# Fitting a nanobody to a DUF86 protein

How can a binder cover a surface where oily side chains lie among charged ones? Burying nonpolar groups is generally favorable, but a charge stripped of water needs a new partner. This largely helical site on a DUF86 domain-containing protein from Methanobrevibacter poses both demands at once.

Target sequence: MNEKDKKTVESIIFYCNRMQAHVNRFGDDKGIYLSDIQFQDACSSVIINIGEFVGRLSDEFKSEYPDIPWSKIICMRNIHAHNYESVIDEIIWETIQEDIPYLKQYLENVLNE

Starting nanobody sequence: AVQLQASGGGFVQPGGSLRLSCAASGFGFLLNTMGWFRQAPGKEREFVSAINLDRGTTYYADSVKGRFTISRDNSKNTVYLQMNSLRAEDTATYYCAASYPSGPVSASDVRYWGQGTQVTVSS

Co-folded model of the target and the binder:
Amino acid sequence: MNEKDKKTVESIIFYCNRMQAHVNRFGDDKGIYLSDIQFQDACSSVIINIGEFVGRLSDEFKSEYPDIPWSKIICMRNIHAHNYESVIDEIIWETIQEDIPYLKQYLENVLNE
Amino acid sequence: AVQLQASGGGFVQPGGSLRLSCAASGFGFLLNTMGWFRQAPGKEREFVSAINLDRGTTYYADSVKGRFTISRDNSKNTVYLQMNSLRAEDTATYYCAASYPSGPVSASDVRYWGQGTQVTVSS
Repeated sequence: MNEKDKKTVESIIFYCNRMQAHVNRFGDDKGIYLSDIQFQDACSSVIINIGEFVGRLSDEFKSEYPDIPWSKIICMRNIHAHNYESVIDEIIWETIQEDIPYLKQYLENVLNE
Repeated sequence: AVQLQASGGGFVQPGGSLRLSCAASGFGFLLNTMGWFRQAPGKEREFVSAINLDRGTTYYADSVKGRFTISRDNSKNTVYLQMNSLRAEDTATYYCAASYPSGPVSASDVRYWGQGTQVTVSS
């Protein structure tokens, strides 16, 4: 793994941790998330940043780890950045609760290879 | 929460065919493998088939290889299991399953389960 991709992976993990920090601050509850626009906005910022850094990963890196749907991560960033009216908050809550922790652990394992 | 809705089960004679479908909703960006397990009464749930949604790579249990075909329609978030040359031993409840990245070959790797649809093969 080249040094640029390593730093990019570390940045993605940093934003995964920031997502957890927002959940801890606002409350780990779907109802709170669905009713609090500031919580939603904070989480949207993280999704945008994760997608930005995924976009910086080399094609070689992405083809070495083809199980991760890198293009879907970028698509979700594009929705939040450009088509926010199309965001489905219940899907984002699932992303926060399940996908972000999985992505973090996956990339931590990659760094330890 | 992720929802998996399976359908297409039924009663069929030996040698017949059925097509199962499973539609997924409510998932984020990492759900990447979908497939089927089955459970006959008194038996453990066993792997049948899976497909990687991005790459299209397919996996089959030896007992169904050559008779069953898994496919996907990503525009509908749906997978299909075409079951041909059905035998009495294929009688089971079929469960749609979804997992993160690696293809599921064990029930312990399954993240989300559907409710199941009954397939009965009898003369």

Every structure and every effect on binding described here is computed rather than measured. Residues are numbered sequentially along each chain, not by an antibody convention. All replacements are in the nanobody, and each design is made from and compared with the working design, meaning the best so far.

## CDR1 and the surrounding contacts

Problem: Leu30, in the CDR1 loop, rests against target Pro69, Ile73, Asp99, Tyr102 and Leu103, and its backbone hydrogen-bonds to Asp99. What does Leu30Lys do?

Solution: The design is predicted to bind far worse, and it has no reliable placement on the target. Lysine probably brings a charge into a partly nonpolar patch, at a cost that nearby target Asp99 cannot repay.

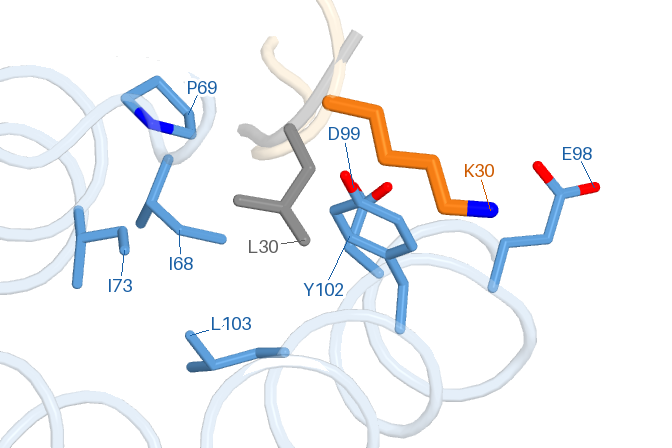
Leu30Lys is shown with the old side chain gray, the new one orange, and target residues, including Pro69, Ile73 and Asp99, blue. Throughout, dashed lines are the polar contacts of just the one model drawn; the text goes by what most predictions agree on, which may be fewer bonds.

Problem: Ser102 in CDR3 only grazes target Asp67. How does Ser102Asn fare?

Solution: The replacement is predicted to be neutral and is not kept. Asparagine is just as peripheral, which may explain the tolerance. Elsewhere, binder Arg55 gains contact with target Pro66, while binder Asp54 leaves target Pro69.

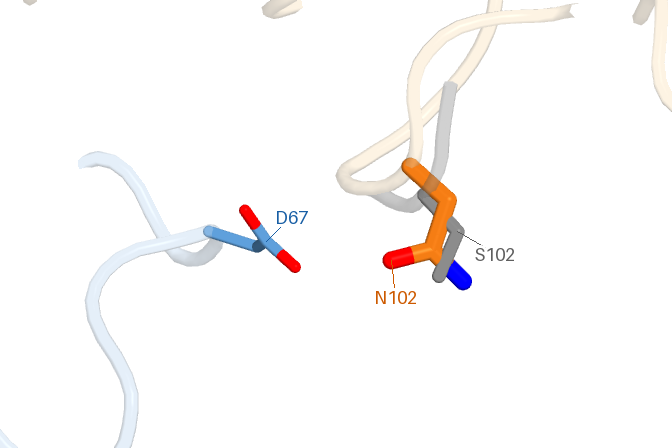
Ser102Asn is shown beside target Asp67.

Problem: Leu30Val puts another nonpolar residue where leucine meets target Pro69, Ile73 and their neighbors. What follows?

Solution: This is a far poorer predicted binder, with no dependable structure for the complex. Valine is shorter and branches closer to the backbone, so reach and shape seem to matter as well as oiliness.

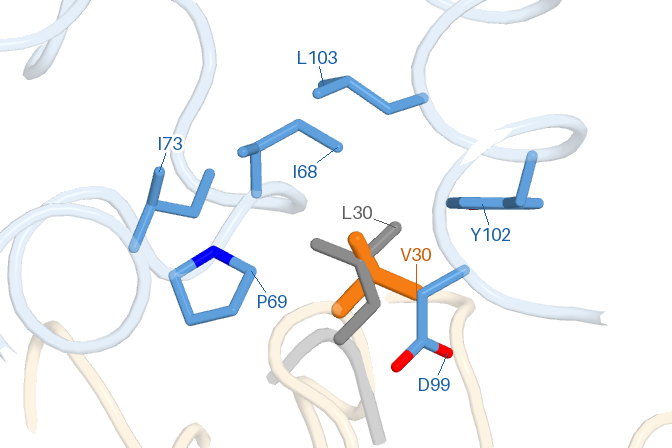
Leu30Val is shown among target Pro69, Ile73, Tyr102 and Leu103.

Problem: Asp54 in CDR2 touches target Pro69 and forms a salt bridge with Lys72. Tyr100 in CDR3 lies against target Asp99 and Tyr102, hydrogen-bonding to the former. What comes of Asp54Ile with Tyr100Val?

Solution: By the model, the design is much less likely to bind, and its position is uncertain. Neither new side chain can make the old polar bonds, but either replacement could be responsible.

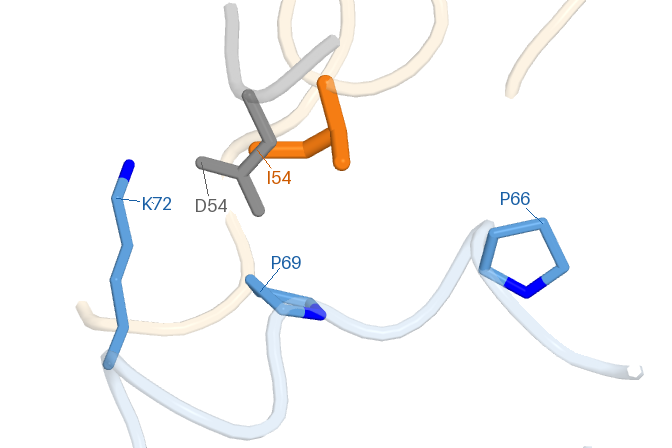
Asp54Ile is shown near target Pro66, Pro69 and Lys72.

Problem: Asn32 in CDR1 hydrogen-bonds to the backbone of target Asp67 and contacts Pro69. What is the effect of Asn32Asp?

Solution: It is predicted to be strongly deleterious, and no clear binding mode emerges. Aspartate has a similar shape, but it probably forfeits a hydrogen-bond donor while adding negative charge near target Asp67.

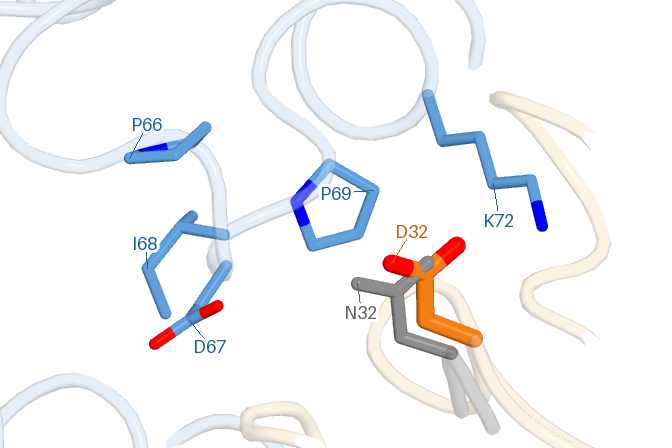
Asn32Asp is shown with target Asp67, Pro69 and Lys72.

Problem: Phe29 in CDR1 lies across target Lys72, Ile73, Met76, Thr95 and Asp99, with a backbone hydrogen bond to Asp99. What if Phe29His is combined with Asn32Thr, at the contact with target Asp67 and Pro69?

Solution: The pair is predicted to bind far worse, leaving no trustworthy contacts to inspect. Histidine is more polar than phenylalanine, and threonine may not reach the target backbone. Their effects cannot be separated.

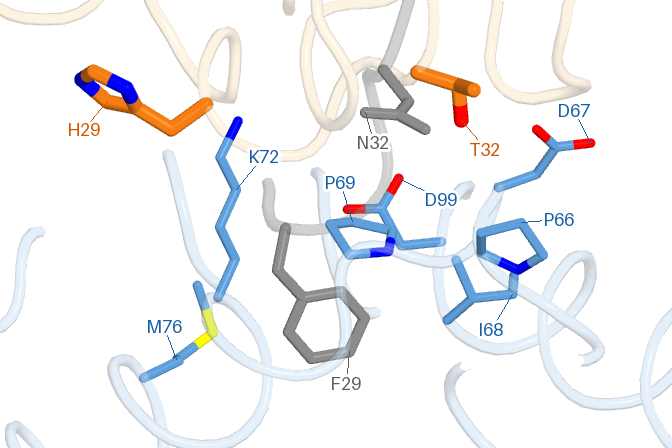
Phe29His and Asn32Thr are overlaid on the working design's pose near target Asp67, Pro69, Lys72 and Met76.

Problem: Gly28 in CDR1 skims target Ile91, Glu94, Thr95 and Asp99, while binder Leu30 occupies the patch around target Ile73. How do Gly28Asn and Leu30Asn fare together?

Solution: They give a much poorer predicted binder that cannot be placed with confidence. Crowding at position 28, lost nonpolar packing at position 30, or both could account for it.

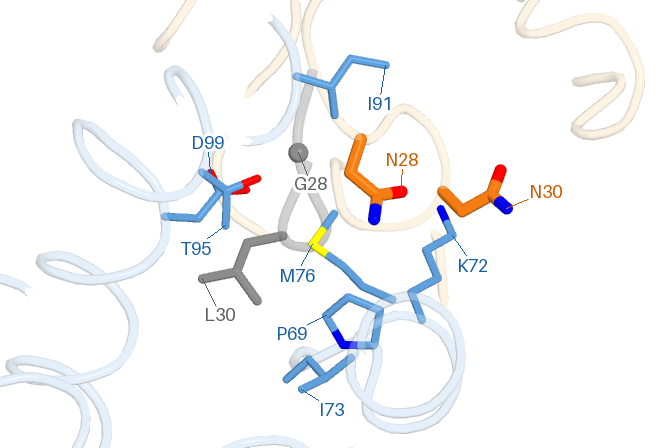
Gly28Asn and Leu30Asn are overlaid on the working design's pose near target Ile73, Thr95 and Asp99.

Problem: Binder Asp54 pairs with target Lys72, and Tyr112 in CDR3 hydrogen-bonds to target Glu94. What do Asp54Thr and Tyr112Glu do?

Solution: The combination is predicted to be highly deleterious, and the complex is unresolved. Threonine cannot form the salt bridge, and glutamate may repel target Glu94, though neither effect is isolated.

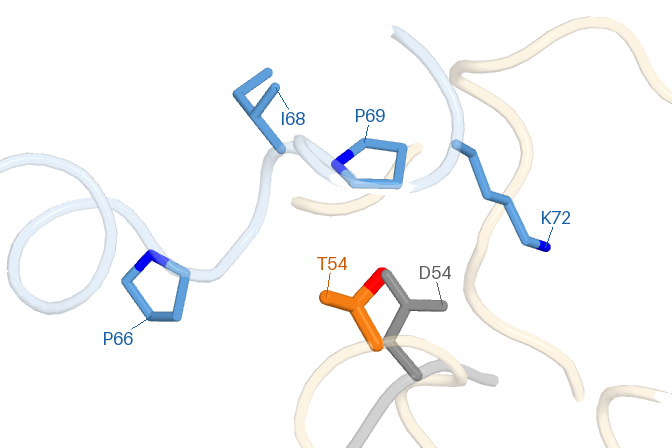
Asp54Thr is shown near target Pro69 and Lys72.

Problem: Phe29Lys exchanges the ring lying on target Lys72, Ile73 and Met76 for a flexible amine. What is the result?

Solution: The design is far less likely to bind, by the model, and finds no convincing orientation. It probably loses broad nonpolar contact while placing a like charge beside target Lys72.

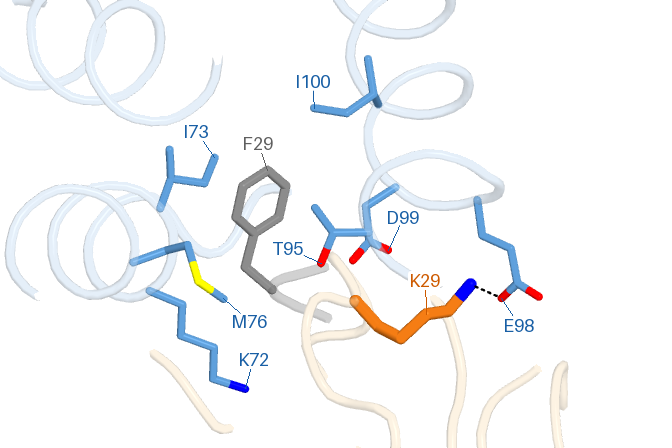
Phe29Lys is shown among target Lys72, Ile73, Met76 and Asp99.

Problem: Leu31 in CDR1 makes only glancing contact with target Lys72. How does Leu31Trp compare?

Solution: It is predicted to bind worse, though the drop is less severe than for Phe29Lys. Its placement is uncertain, and the slight original contact does not explain the loss. The bulky ring might disturb the loop.

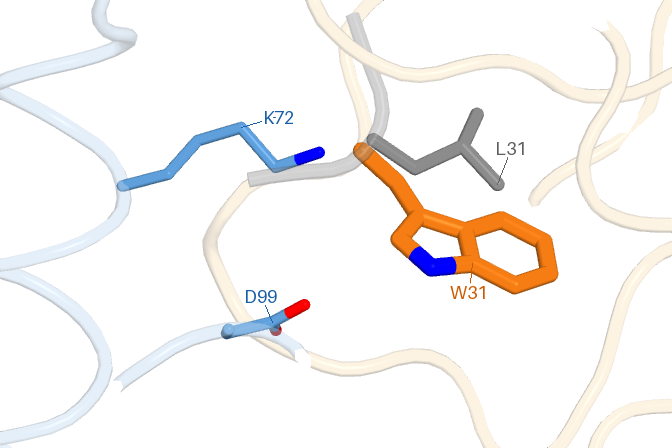
Leu31Trp is shown with target Lys72 and Asp99.

Problem: Phe29Arg puts a flat, charged group where the ring spans target Lys72, Met76 and Asp99. What happens?

Solution: A far poorer predicted binder results, with no well-defined complex. Together with Phe29Lys, this suggests that a long cation cannot stand in for the nonpolar ring, even with an acid nearby.

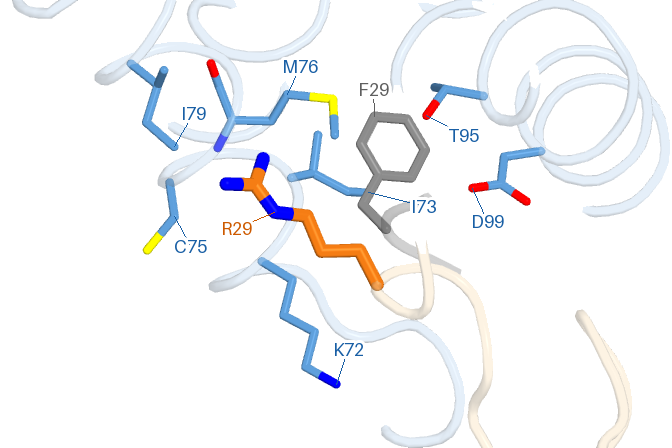
Phe29Arg is overlaid on the working design's pose near target Lys72, Met76 and Asp99.

## CDR3, CDR2 and the target stretch from Pro66 to Lys72

Problem: In CDR3, Pro101 sits against target Asp67 and Tyr102, while Val105 has no consistent target contact. What comes of Pro101Arg with Val105Ile?

Solution: The design is predicted to bind better and becomes the working design, with both replacements carried forward. Arg101 gives up target Tyr102 but forms a salt bridge with Asp67. Binder Phe29 gains a backbone hydrogen bond to target Lys72, and binder Tyr100 bonds to the backbone of target Glu98, while some packing elsewhere is lost. The new charge pair is a plausible cause, but Ile105 may contribute indirectly.

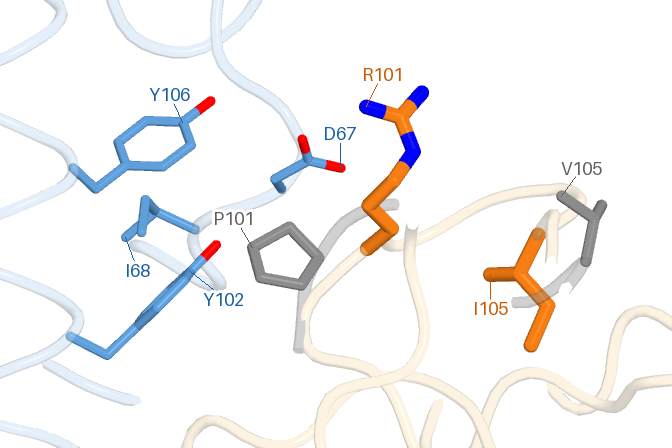
Pro101Arg and Val105Ile are shown with target Asp67, Ile68, Tyr102 and Tyr106.

Problem: Phe27 in CDR1 brushes target Glu94, and binder Ser102 now makes a backbone hydrogen bond to target Asp67. How do Phe27Glu and Ser102Phe fare?

Solution: Together they are predicted to be strongly deleterious, and no credible arrangement appears. Glutamate may repel target Glu94 or unsettle CDR1, and phenylalanine may crowd the target loop. Either could dominate.

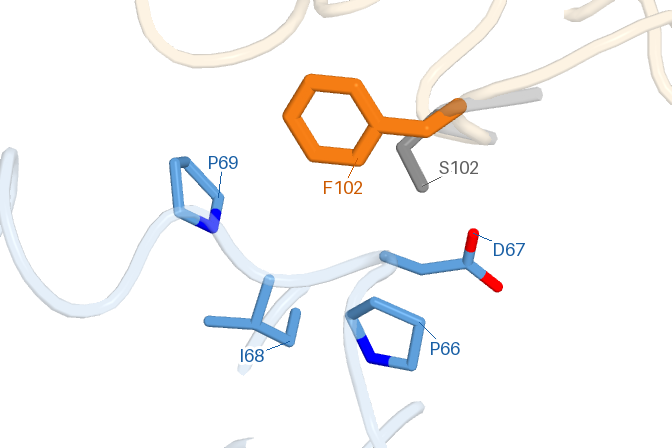
Ser102Phe is overlaid on the working design's pose beside target Pro66, Asp67, Ile68 and Pro69.

Problem: Binder Leu30 now contacts target Pro69, Ile73 and Asp99, while binder Asp54 lies against its salt-bridge partner, target Lys72. What do Leu30Arg and Asp54Trp do?

Solution: By the model, binding becomes much less likely, and the new contacts cannot be assigned. A charge at position 30 recalls Leu30Lys, but trading the salt bridge for a bulky ring could also be costly.

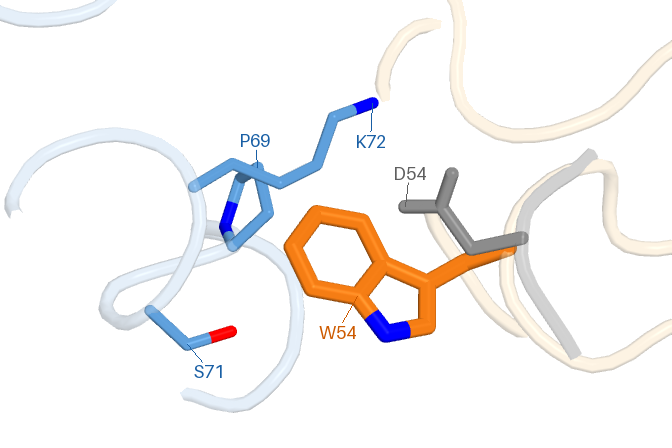
Asp54Trp is overlaid on the working design's pose near target Pro69, Ser71 and Lys72.

Problem: Arg55 in CDR2 makes no lasting contact with the target. What is the effect of Arg55Asp?

Solution: This is a far better predicted binder, and it becomes the working design. Asp55 also lacks a steady partner, so direct contacts do not explain the gain. CDR1 shifts, however. Binder Phe29 trades packing on target Ile73 and Thr95 for contact with Ile79 and a backbone hydrogen bond to Thr95, while binder Leu30 exchanges target Pro69 for Lys72. The charge reversal may make CDR2 more attractive to target Lys72 at a distance, or alter how the loops sit.

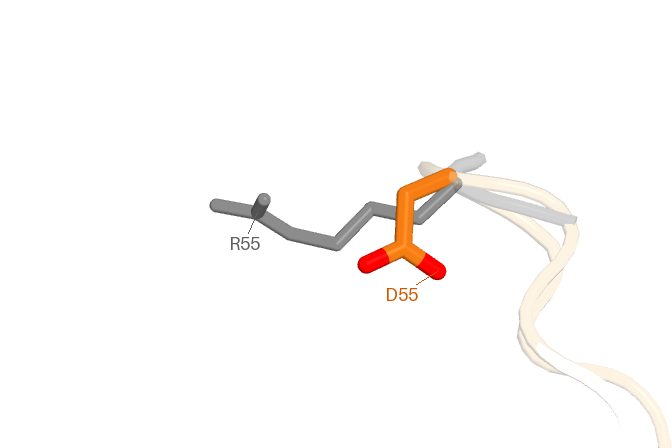
Arg55Asp is shown with the old binder overlaid on the new pose and no target residue close enough to draw.

## The loops around target Asp99

Problem: Binder Leu30 now nestles against target Lys72, Ile73, Met76 and Asp99, and Asp109 in CDR3 lies near the like charge of target Asp67. What follows from Leu30Gly with Asp109Phe?

Solution: The design is predicted to bind far worse. Gly30 only skims target Pro69 and Lys72, Phe109 hardly reaches target Asp67, and binder Phe29 loses its hold on target Lys72. Lost leucine packing probably outweighs any relief of repulsion, although Asp109Phe is not tested alone.

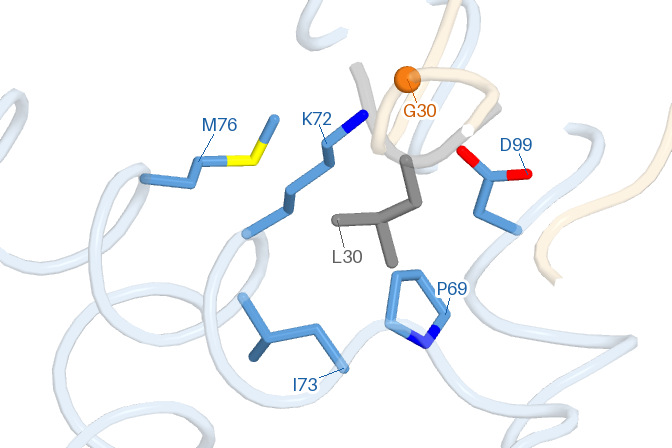
Leu30Gly is shown among target Lys72, Ile73, Met76 and Asp99.

Problem: Binder Gly28 lightly touches target Glu94 and its neighbors. Binder Tyr100 contacts target Pro69, Asp99 and Tyr102 and hydrogen-bonds to Asp99. How do Gly28Ala and Tyr100Trp fare?

Solution: The pair is predicted to be highly deleterious. Ala28 meets target Glu94, and Trp100 adds target Ile68 and Leu103 while keeping the hydrogen bond. Yet binder Val2, Asp54 and Arg101 lose packing on target Glu98, Lys72 and Asp67, respectively. Added bulk at either position may displace the rest of the interface.

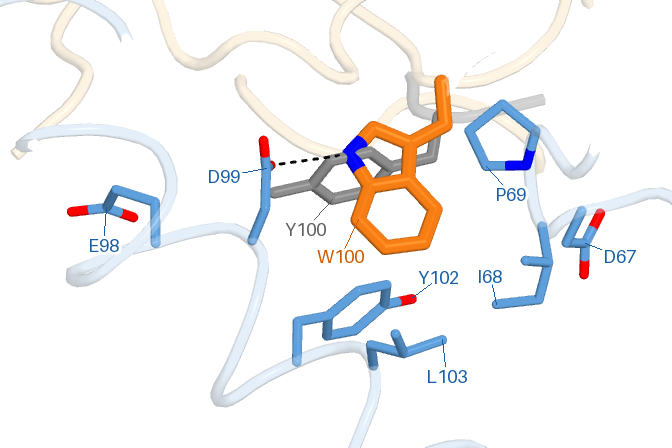
Tyr100Trp is shown with target Ile68, Pro69, Asp99, Tyr102 and Leu103.

Problem: Gly28Arg adds a positive side chain where glycine grazes target Ile91, Glu94, Thr95 and Asp99. What happens?

Solution: The design is much less likely to bind, by the model. Arg28 lies against target Glu94 and Glu98 and forms a salt bridge with Asp99. However, binder Phe29 loses its backbone hydrogen bonds to target Thr95 and Asp99, as does binder Leu30 to Asp99. Arginine seems to compete with its own loop for that acid.

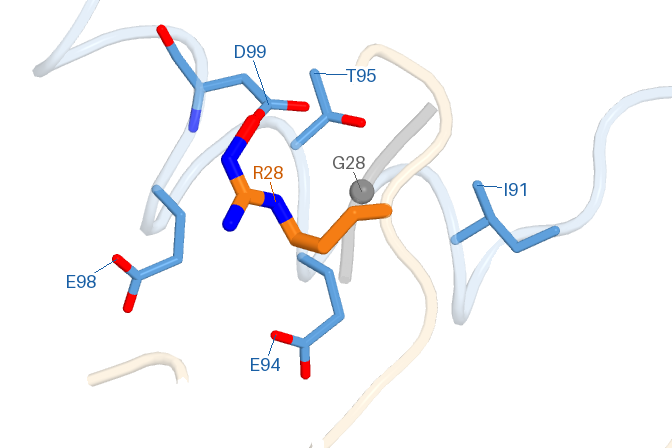
Gly28Arg is shown with target Glu94, Thr95, Glu98 and Asp99.

## The whole interface

The best design overall carries Arg55Asp, Pro101Arg and Val105Ile. It is predicted to bind far better than the start, and its interface is modelled with confidence.

Final sequence: AVQLQASGGGFVQPGGSLRLSCAASGFGFLLNTMGWFRQAPGKEREFVSAINLDDGTTYYADSVKGRFTISRDNSKNTVYLQMNSLRAEDTATYYCAASYRSGPISASDVRYWGQGTQVTVSS

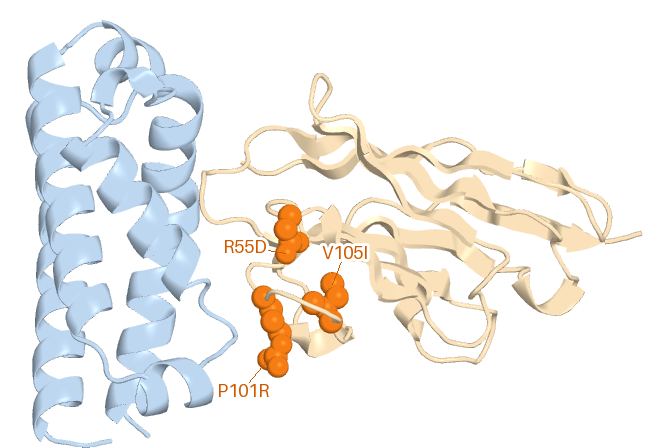
The final complex is shown with the target pale blue, the binder pale orange, and the side chains that differ from the start as orange spheres.

The predictions favor an interface centered on CDR1. Binder Phe29 lays a nonpolar ring on target Lys72, Cys75, Met76 and Ile79, and binder Leu30 reaches target Lys72, Ile73 and Met76. The backbones of both hydrogen-bond to target Asp99, an arrangement that glycine at binder position 28 appears to leave room for.

Around this center, they favor matched polar partners: binder Asp54 with target Lys72, binder Tyr100 with target Asp99, binder Arg101 with target Asp67, and binder Tyr112 with target Glu98. These four positions change only in paired replacements, so their individual worth is less certain. Single replacements support asparagine over aspartate at binder position 32, and aspartate over arginine at 55.

The predictions argue against positive charge at binder positions 28 to 30, a shorter side chain at 30, and tryptophan at 31. They also disfavor added contacts that come at the expense of CDR1's backbone hydrogen bonds or the packing around them.